# Changing a nanobody against a TraR/DksA family regulator

An arginine in a loop of the target, a TraR/DksA family transcriptional regulator, met three side chains of the starting nanobody at once: a tyrosine, a glutamate and an aspartate. All structures and binding effects described here were computed, and none has been checked by experiment.

Target sequence: MTKDEKEQLVTIIESEIQKLKAKIEELKQFTQPIEPDCAIGRISRMDAINNKTIFDASMRNTKNRLSQLEQILKLKNDGNFGICSKCHQSIPFERLKIRPEIRFCANCLKR

Starting nanobody: EVQLVESGGGLVQAGGSLRLSCVASGILVGEVYMAWYRQPPGNERDWVATIFEDATAYADSVKGRFTVSRDNAKNTLYLQMNSLEPEDTATYYCWDEDNEIWGQGTLVTVSS

The predicted pose of the binder on its target:
Amino acid sequence: MTKDEKEQLVTIIESEIQKLKAKIEELKQFTQPIEPDCAIGRISRMDAINNKTIFDASMRNTKNRLSQLEQILKLKNDGNFGICSKCHQSIPFERLKIRPEIRFCANCLKR
Amino acid sequence: EVQLVESGGGLVQAGGSLRLSCVASGILVGEVYMAWYRQPPGNERDWVATIFEDATAYADSVKGRFTVSRDNAKNTLYLQMNSLEPEDTATYYCWDEDNEIWGQGTLVTVSS
């Protein structure tokens, strides 16, 4: 990985971290417990429960992704940046640009 | 349960085109990172393309010839392959990166 590619990835990671933090704050309003005194009928309460389940899953995925990005950013000077955690071969730069938290090359992905 | 089923593979002459499909169930293809990988006969698995939301990325070997896309209404991921070459011969796999699920694969053979 070139110095220029590393700098580009760090910029992408920092931008993505800020986006995910903002998304977490937005999601908080949709993941609150459903109040027992909701004035809406049974069908509307079921819709609220289903929506909360979807937003709870999105919250978990967003937090996981944020954690992974923060961990990868800490490794930027470690010599393992952009390197498969299992076999230590380089991960393609274009692959890292779309999802920089990737830790495994194609051959080391779960079967 | 997440299931991915690829189709559209077959025999094609060099310079030809094919479109692969990956029909998903148990997930929404628009909500996860989806990718195409391929494994040439006797060789290691290679990354081909990835799609998430409006973003796509391609391996250098296929850039400009292959296009990944999706149809959310049909819950289907596509790979349009143009200007095919013999070295594109491989089993092509659909990958749900978030749930770590592979499809069964579809064989593409490009003859000279």

Residues are numbered sequentially along each chain, without an antibody numbering scheme. That arginine was target R99, and its partners were binder Y33 in CDR1 and E97 and D98 in CDR3. Next to it, target I98 lay against CDR2. The nanobody's framework covered target E94 and R95 and much of the stretch from A106 to R111.

Mutant 1. A55I/D98R/N99T/E100G changed one position in CDR2 and three in CDR3. Binder A55 had rested on target I98, D98 had formed a salt bridge with R99, E100 had grazed K110, and N99 had no lasting contact. The mutant was predicted to bind far more weakly than the start, and it could not be placed reliably on the target. Facing one arginine with another may have caused repulsion, though any of the four changes could have contributed.

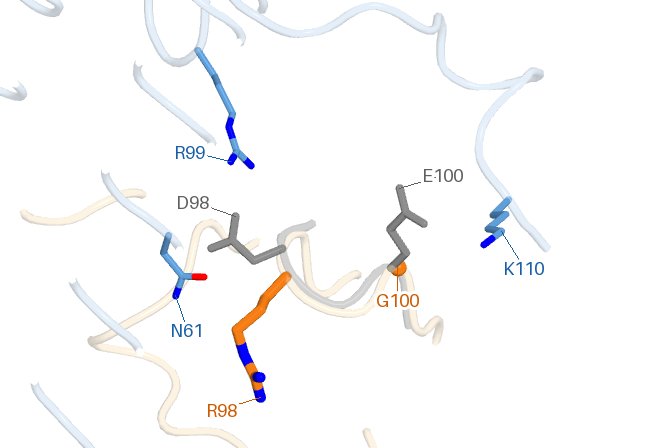
D98R and E100G overlaid on the earlier pose near target N61, R99 and K110, with old side chains gray, new ones orange and target residues blue. Dashes in these pictures mark polar contacts in a single prediction; the discussion ignores those that don't recur across predictions.

Mutant 2. I51P replaced a CDR2 residue that only brushed target I98. The change was predicted to be very harmful, leaving no dependable binding pose. So small a contact could hardly explain that. Proline restricts the backbone and lacks an amide hydrogen, so it probably distorted the strand leading into the CDR2 loop.

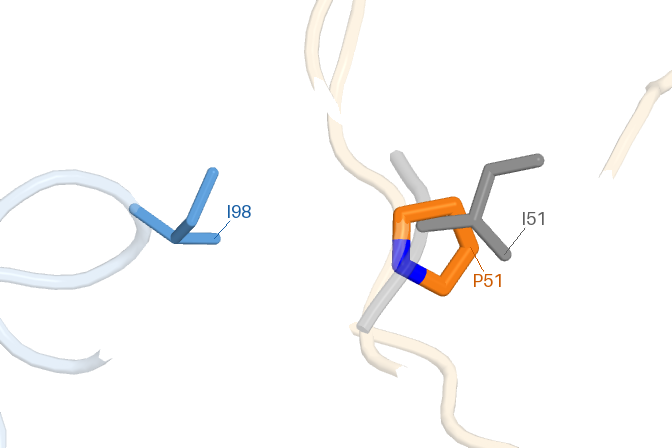
I51P beside target I98.

Mutant 3. Y33H/I51P/Y58H/E97P reached all three CDRs. Binder Y33 had hydrogen-bonded to target R65 and leaned on I98 and R99, while E97 had formed salt bridges with R95 and R99. Binder I51 and Y58 had skimmed I98 and E94. Predicted binding was much weaker, with no clear pose. I51P had already been damaging alone, so the cost of the other changes was hidden.

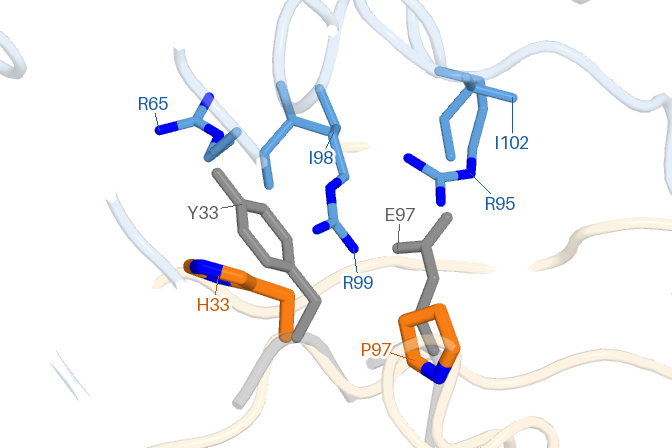
Y33H and E97P overlaid on the earlier pose, with target R65, R95, I98 and R99.

Mutant 4. E100G, on its own, removed the CDR3 glutamate that grazed target K110. This nanobody was predicted to bind far more weakly than the start and found no convincing position. The faint contact did not account for the size of the loss. Glycine may have loosened CDR3, or the acid may have supplied longer-range attraction to this positively charged surface.

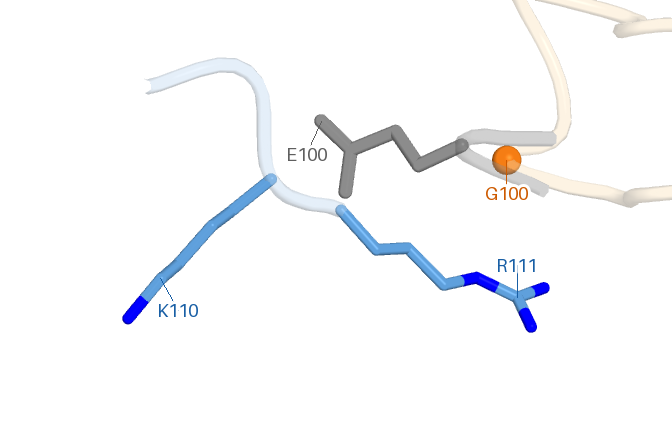
E100G near target K110 and R111.

Mutant 5. In F52Y/A55I/A57S/D98R, three changes fell around target I98, which binder F52 had touched lightly and A55 and A57 more fully. The fourth reversed the charge of an acid paired with target R99. The set was predicted to be very harmful, and its placement was uncertain. D98R was again a plausible cause, although A55I was also shared with mutant 1.

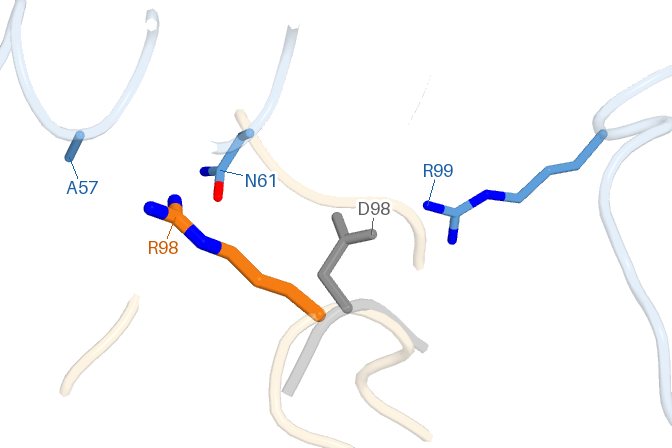
D98R overlaid on the earlier pose, with the target's A57, N61 and R99.

Mutant 6. Y58D put an acid in place of a CDR2 tyrosine that just reached target E94. It was predicted to bind more weakly than the start. The new aspartate had no stable partner, and binder E97 lost its contact with target I102. Repulsion from E94, or the loss of a bulky side chain supporting CDR2, could have been responsible.

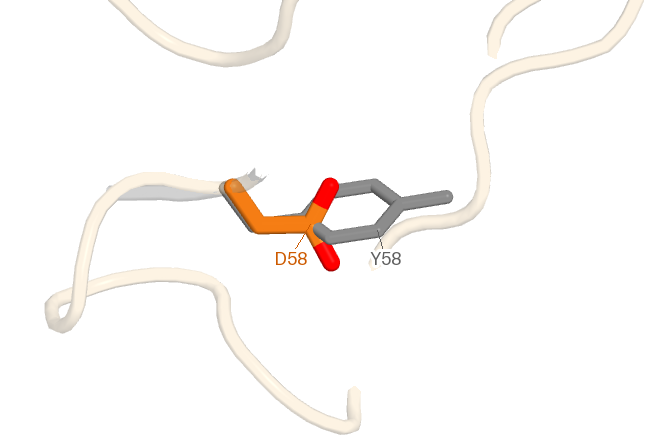
Y58D with the old binder overlaid on the new pose and no target residue close enough to draw.

Mutant 7. F52Y added a hydroxyl to the CDR2 ring that lightly touched target I98. The mutant was predicted to bind more tightly. Y52 formed a hydrogen bond with target K23, suggesting that the hydroxyl reached a new polar partner while the ring preserved the local shape. This became the best design so far, and F52Y was carried forward.

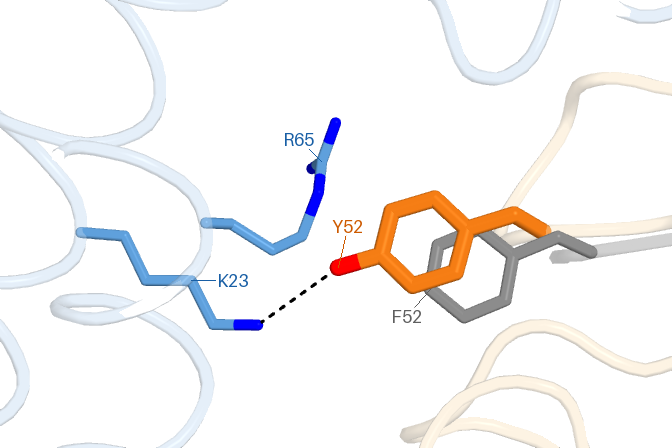
F52Y with target K23 and R65.

Mutant 8. Y33E/T50L/A57Y/E100D replaced three binder residues that lay against target I98, along with the glutamate near K110. Y33 had also contacted target R99 and hydrogen-bonded to R65 and the I98 backbone. Binding was predicted to be weaker than with F52Y alone. The nanobody shifted: E33 formed salt bridges with target R95 and R99, D100 paired with K110, and L50 and Y57 settled against R95. The new charge pairs apparently could not make up for leaving I98 and losing framework contacts with target A106, N107 and L109.

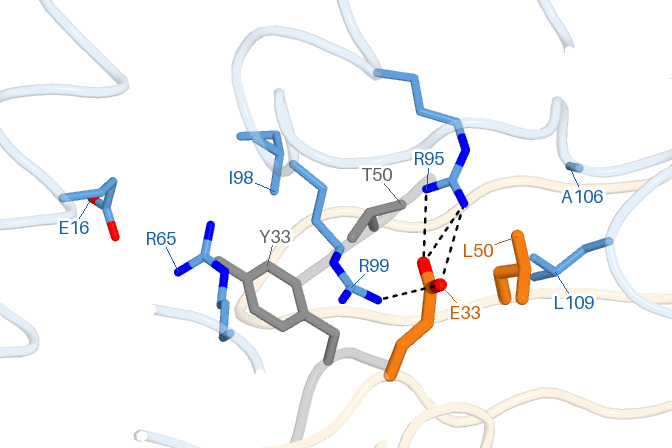
Y33E and T50L among target R65, R95, I98, R99 and A106.

Mutant 9. L28F/Y33R/I51V/T56V altered CDR1 and CDR2. Binder L28 had glanced off target I54, and I51 and T56 off I98, whereas Y33 had engaged R65, I98 and R99. The combination was predicted to be very harmful and gave no trustworthy pose. An arginine placed between two target arginines was the likeliest problem, but it was not tested alone.

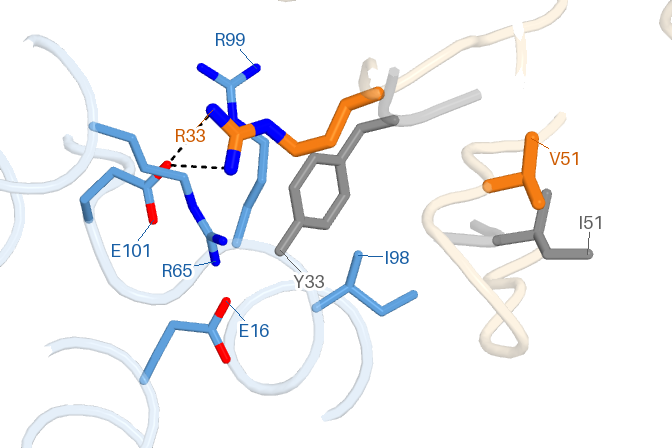
Y33R and I51V with target R65, I98 and R99.

Mutant 10. L28N/A55S/Y58L/E97D changed two marginal binder residues, L28 near target I54 and Y58 near E94. It also replaced the alanine resting on I98 and shortened the acid that bridged R95 and R99. The mutant was predicted to bind more tightly than F52Y alone. D97 kept the salt bridge to R99 and added a backbone hydrogen bond with it. S55 stayed on I98, L58 still skimmed E94, and N28 had no lasting contact. In the framework, K63 nestled against target E94 while E44 lost its hydrogen bond to N107. No single change could be credited, and all four joined F52Y in the best design so far.

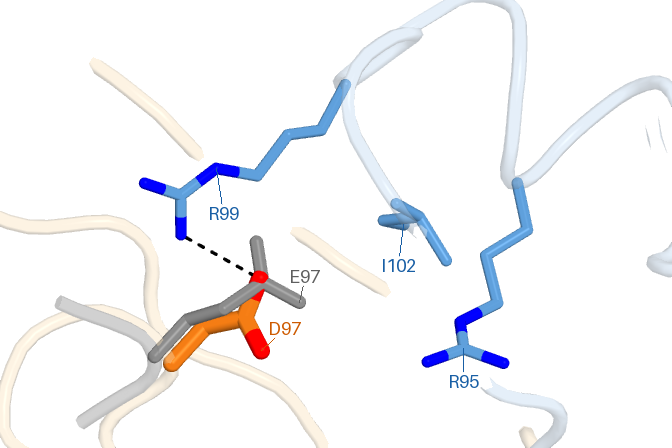
E97D with target R95, R99 and I102.

Mutant 11. A57K/D97F/D98E/E100D changed both binder aspartates paired with target R99, the alanine on I98, and E100, which now lay against K110. It was predicted to bind far more weakly than mutant 10, with no reliable placement. Phenylalanine could not form a salt bridge, and lysine brought a long, charged chain to a hydrophobic contact. Either might have upset the fit.

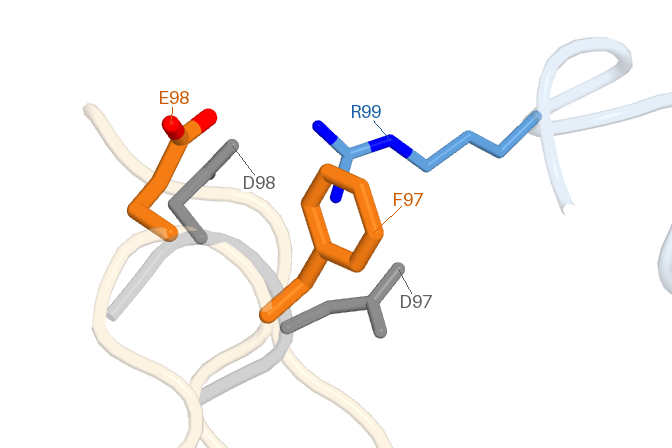
D97F and D98E overlaid on the earlier pose beside target R99.

Mutant 12. Y33F/S55Y/T56A/L58K removed the hydroxyl from the tyrosine that hydrogen-bonded to target R65 and the I98 backbone. In CDR2, S55 had sat on I98, while T56 and L58 had only fringe contacts. These changes were predicted to be very harmful, and the pose was unresolved. Losing the hydrogen bonds or crowding I98 with a ring at binder position 55 could have explained it.

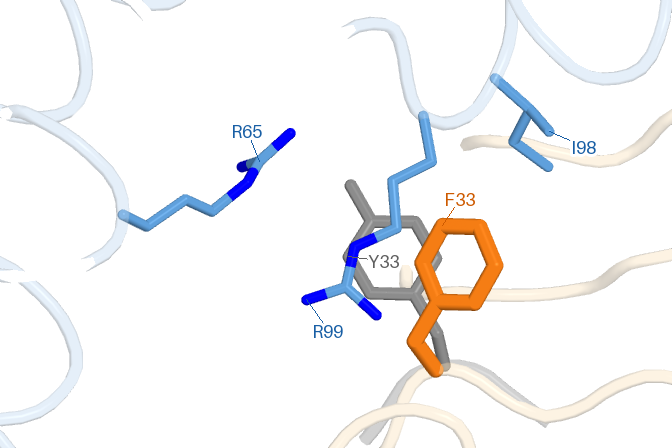
Y33F overlaid on the earlier pose, with target R65, I98 and R99.

Mutant 13. D97E restored the original glutamate where the aspartate held target R99 through a salt bridge and a backbone hydrogen bond. The change was predicted to be harmless, leaving binding about the same. E97 kept the salt bridge and the packing but lacked the hydrogen bond. Either acid therefore seemed to serve, and E97D alone was unlikely to explain the gain in mutant 10. The best design so far kept D97.

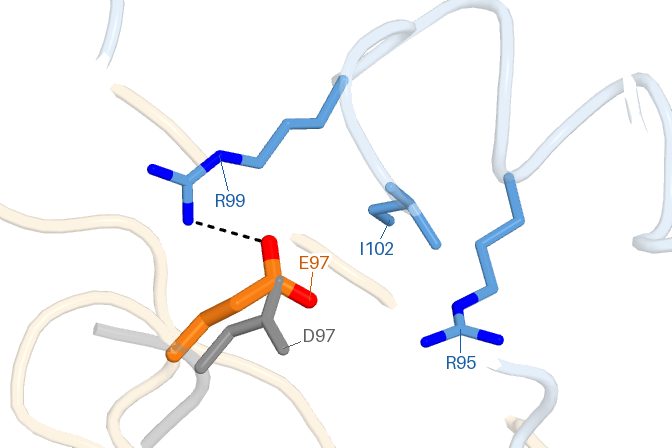
D97E with target R95, R99 and I102.

Mutant 14. D98Q exchanged the neighboring CDR3 acid, also paired with target R99, for a neutral amide. Predicted binding was far weaker. Q98 made only glancing contact with target N61 and R99, and the salt bridge was gone. Polarity without charge appeared insufficient here, although glutamine's extra length may also have mattered.

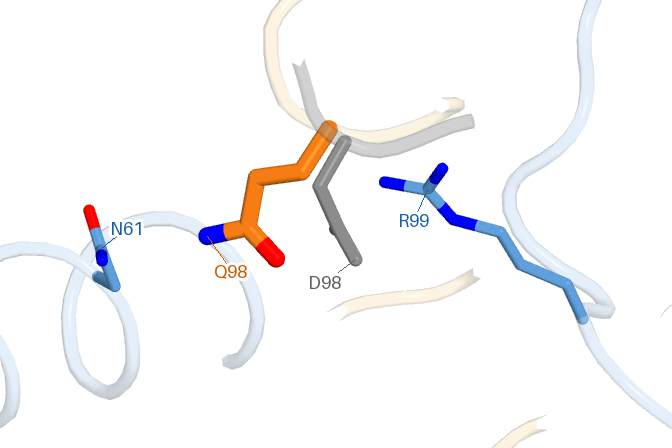
D98Q near target N61 and R99.

Mutant 15. D98W put the largest aromatic side chain in place of the same partner of target R99. It was predicted to be very harmful, and no credible pose emerged. Tryptophan can stack against arginine, but here it probably offered too little to offset the missing charge and added bulk.

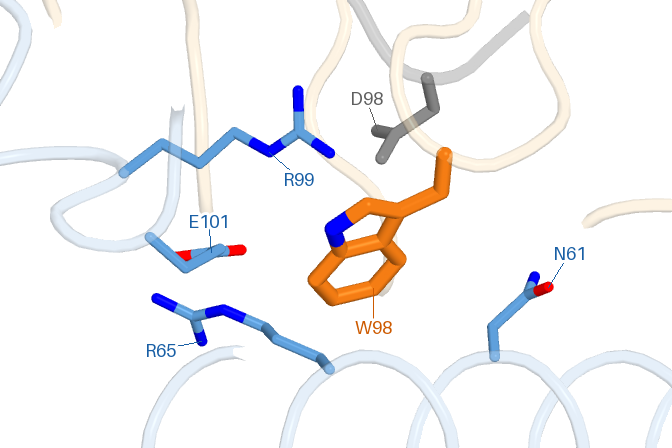
D98W with target N61, R65, R99 and E101.

Mutant 16. Y33D/A57F/D98A/E100Y replaced the binder tyrosine spanning target R65, I98 and R99, the alanine on I98, and the acids beside R99 and K110. The mutant was predicted to bind much more weakly and could not be positioned with confidence. An acid added to CDR1 evidently did not rescue a design that lost two from CDR3 and the Y33 ring, though the separate costs were unknown.

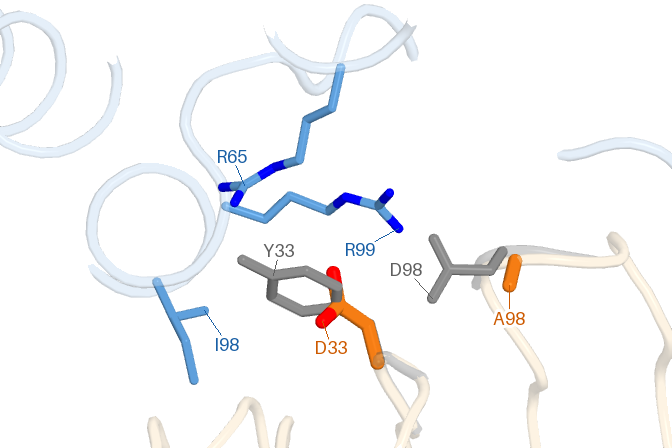
Y33D and D98A overlaid on the earlier pose, with target R65, I98 and R99.

Mutant 17. D98F substituted a phenyl ring for the aspartate in the salt bridge with target R99. The change was predicted to be very harmful. F98 did fit against target N61 and R99, so the position still made contact. As with glutamine and tryptophan, the simplest reading was that a neutral side chain could not replace the charge pair.

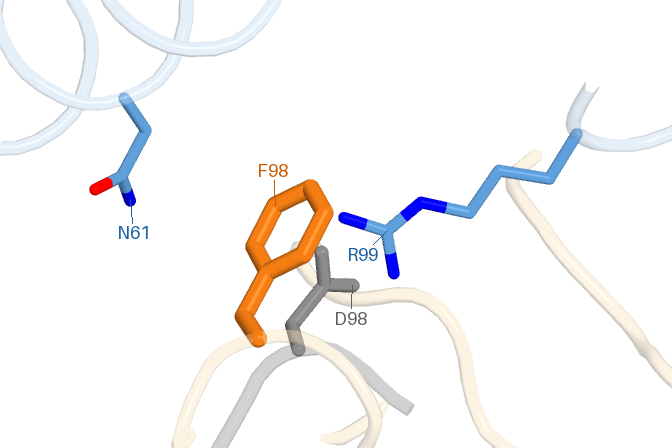
D98F beside target N61 and R99.

Mutant 18. Y33M/S55A/D97S/D98E altered all three binder residues around target R99 and returned the serine on I98 to alanine. It was predicted to bind far more weakly, with no settled pose. Methionine lacked the tyrosine hydroxyl and S97 lacked a charge, both plausible costs. D98E kept its charge, but the accompanying changes obscured whether glutamate could work there.

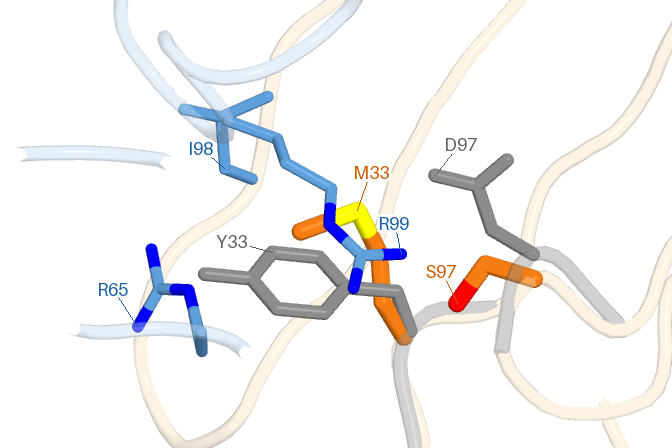
Y33M and D97S overlaid on the earlier pose, with target R65, I98 and R99.

Mutant 19. E53D/S55I/A57S/E100G combined three CDR2 changes with one in CDR3. Binder E53 had no regular partner, S55 and A57 had rested on target I98, and E100 on K110. Binding was predicted to be much weaker than for mutant 10. I55 and S57 both stayed on I98, and S57 gained a hydrogen bond to the target E94 backbone. However, G100 lost K110, Y33 lost its bond to the I98 backbone, and framework W47 came off target P92. E100G was a reasonable suspect, given its effect alone in mutant 4.

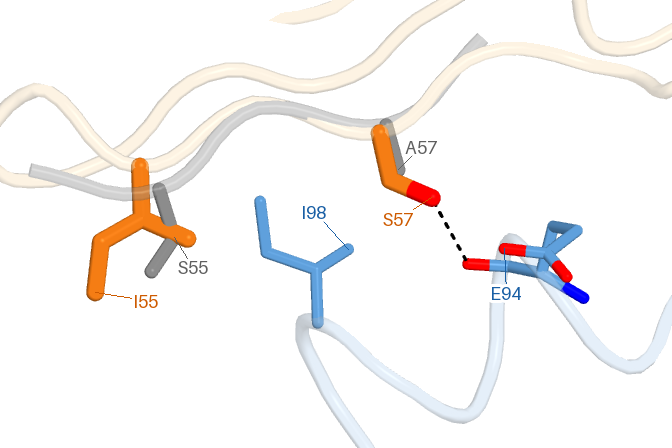
A57S and S55I with target E94 and I98.

The best design overall was mutant 10, which carried L28N/F52Y/A55S/Y58L/E97D relative to the start. It was predicted to bind far more tightly than the starting nanobody, with moderate confidence in the modeled interface.

Final nanobody: EVQLVESGGGLVQAGGSLRLSCVASGINVGEVYMAWYRQPPGNERDWVATIYEDSTALADSVKGRFTVSRDNAKNTLYLQMNSLEPEDTATYYCWDDDNEIWGQGTLVTVSS

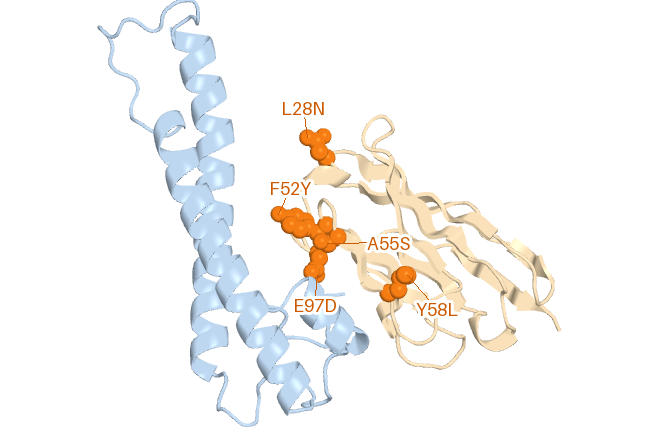
The whole final complex, with the target pale blue, the binder pale orange and side chains that differ from the start shown as orange spheres.

The predictions favored a binder that met target R99 with negative charge. Aspartate at binder position 98 had the clearest support, since each of three neutral replacements was predicted to be very harmful alone, while position 97 accepted either acid. Tyrosine was preferred to phenylalanine at 52, where it could reach target K23. Y33 linked target R65, I98 and R99, and small side chains at 50, 55 and 57 surrounded I98, although these positions were only ever changed in combinations. Framework residues Y37, E44, R45, W47, K63 and W102, with W95 in CDR3, supplied much of the remaining interface and were never varied.

The predictions argued against proline at binder position 51, aspartate at 58 and glycine at 100, even though the original residues there had hardly touched the target. Less directly, they argued against positive charge facing the target's arginines and bulky side chains around I98. Extra contacts did not guarantee tighter predicted binding: the favored designs kept both acids on R99 and a close fit around I98.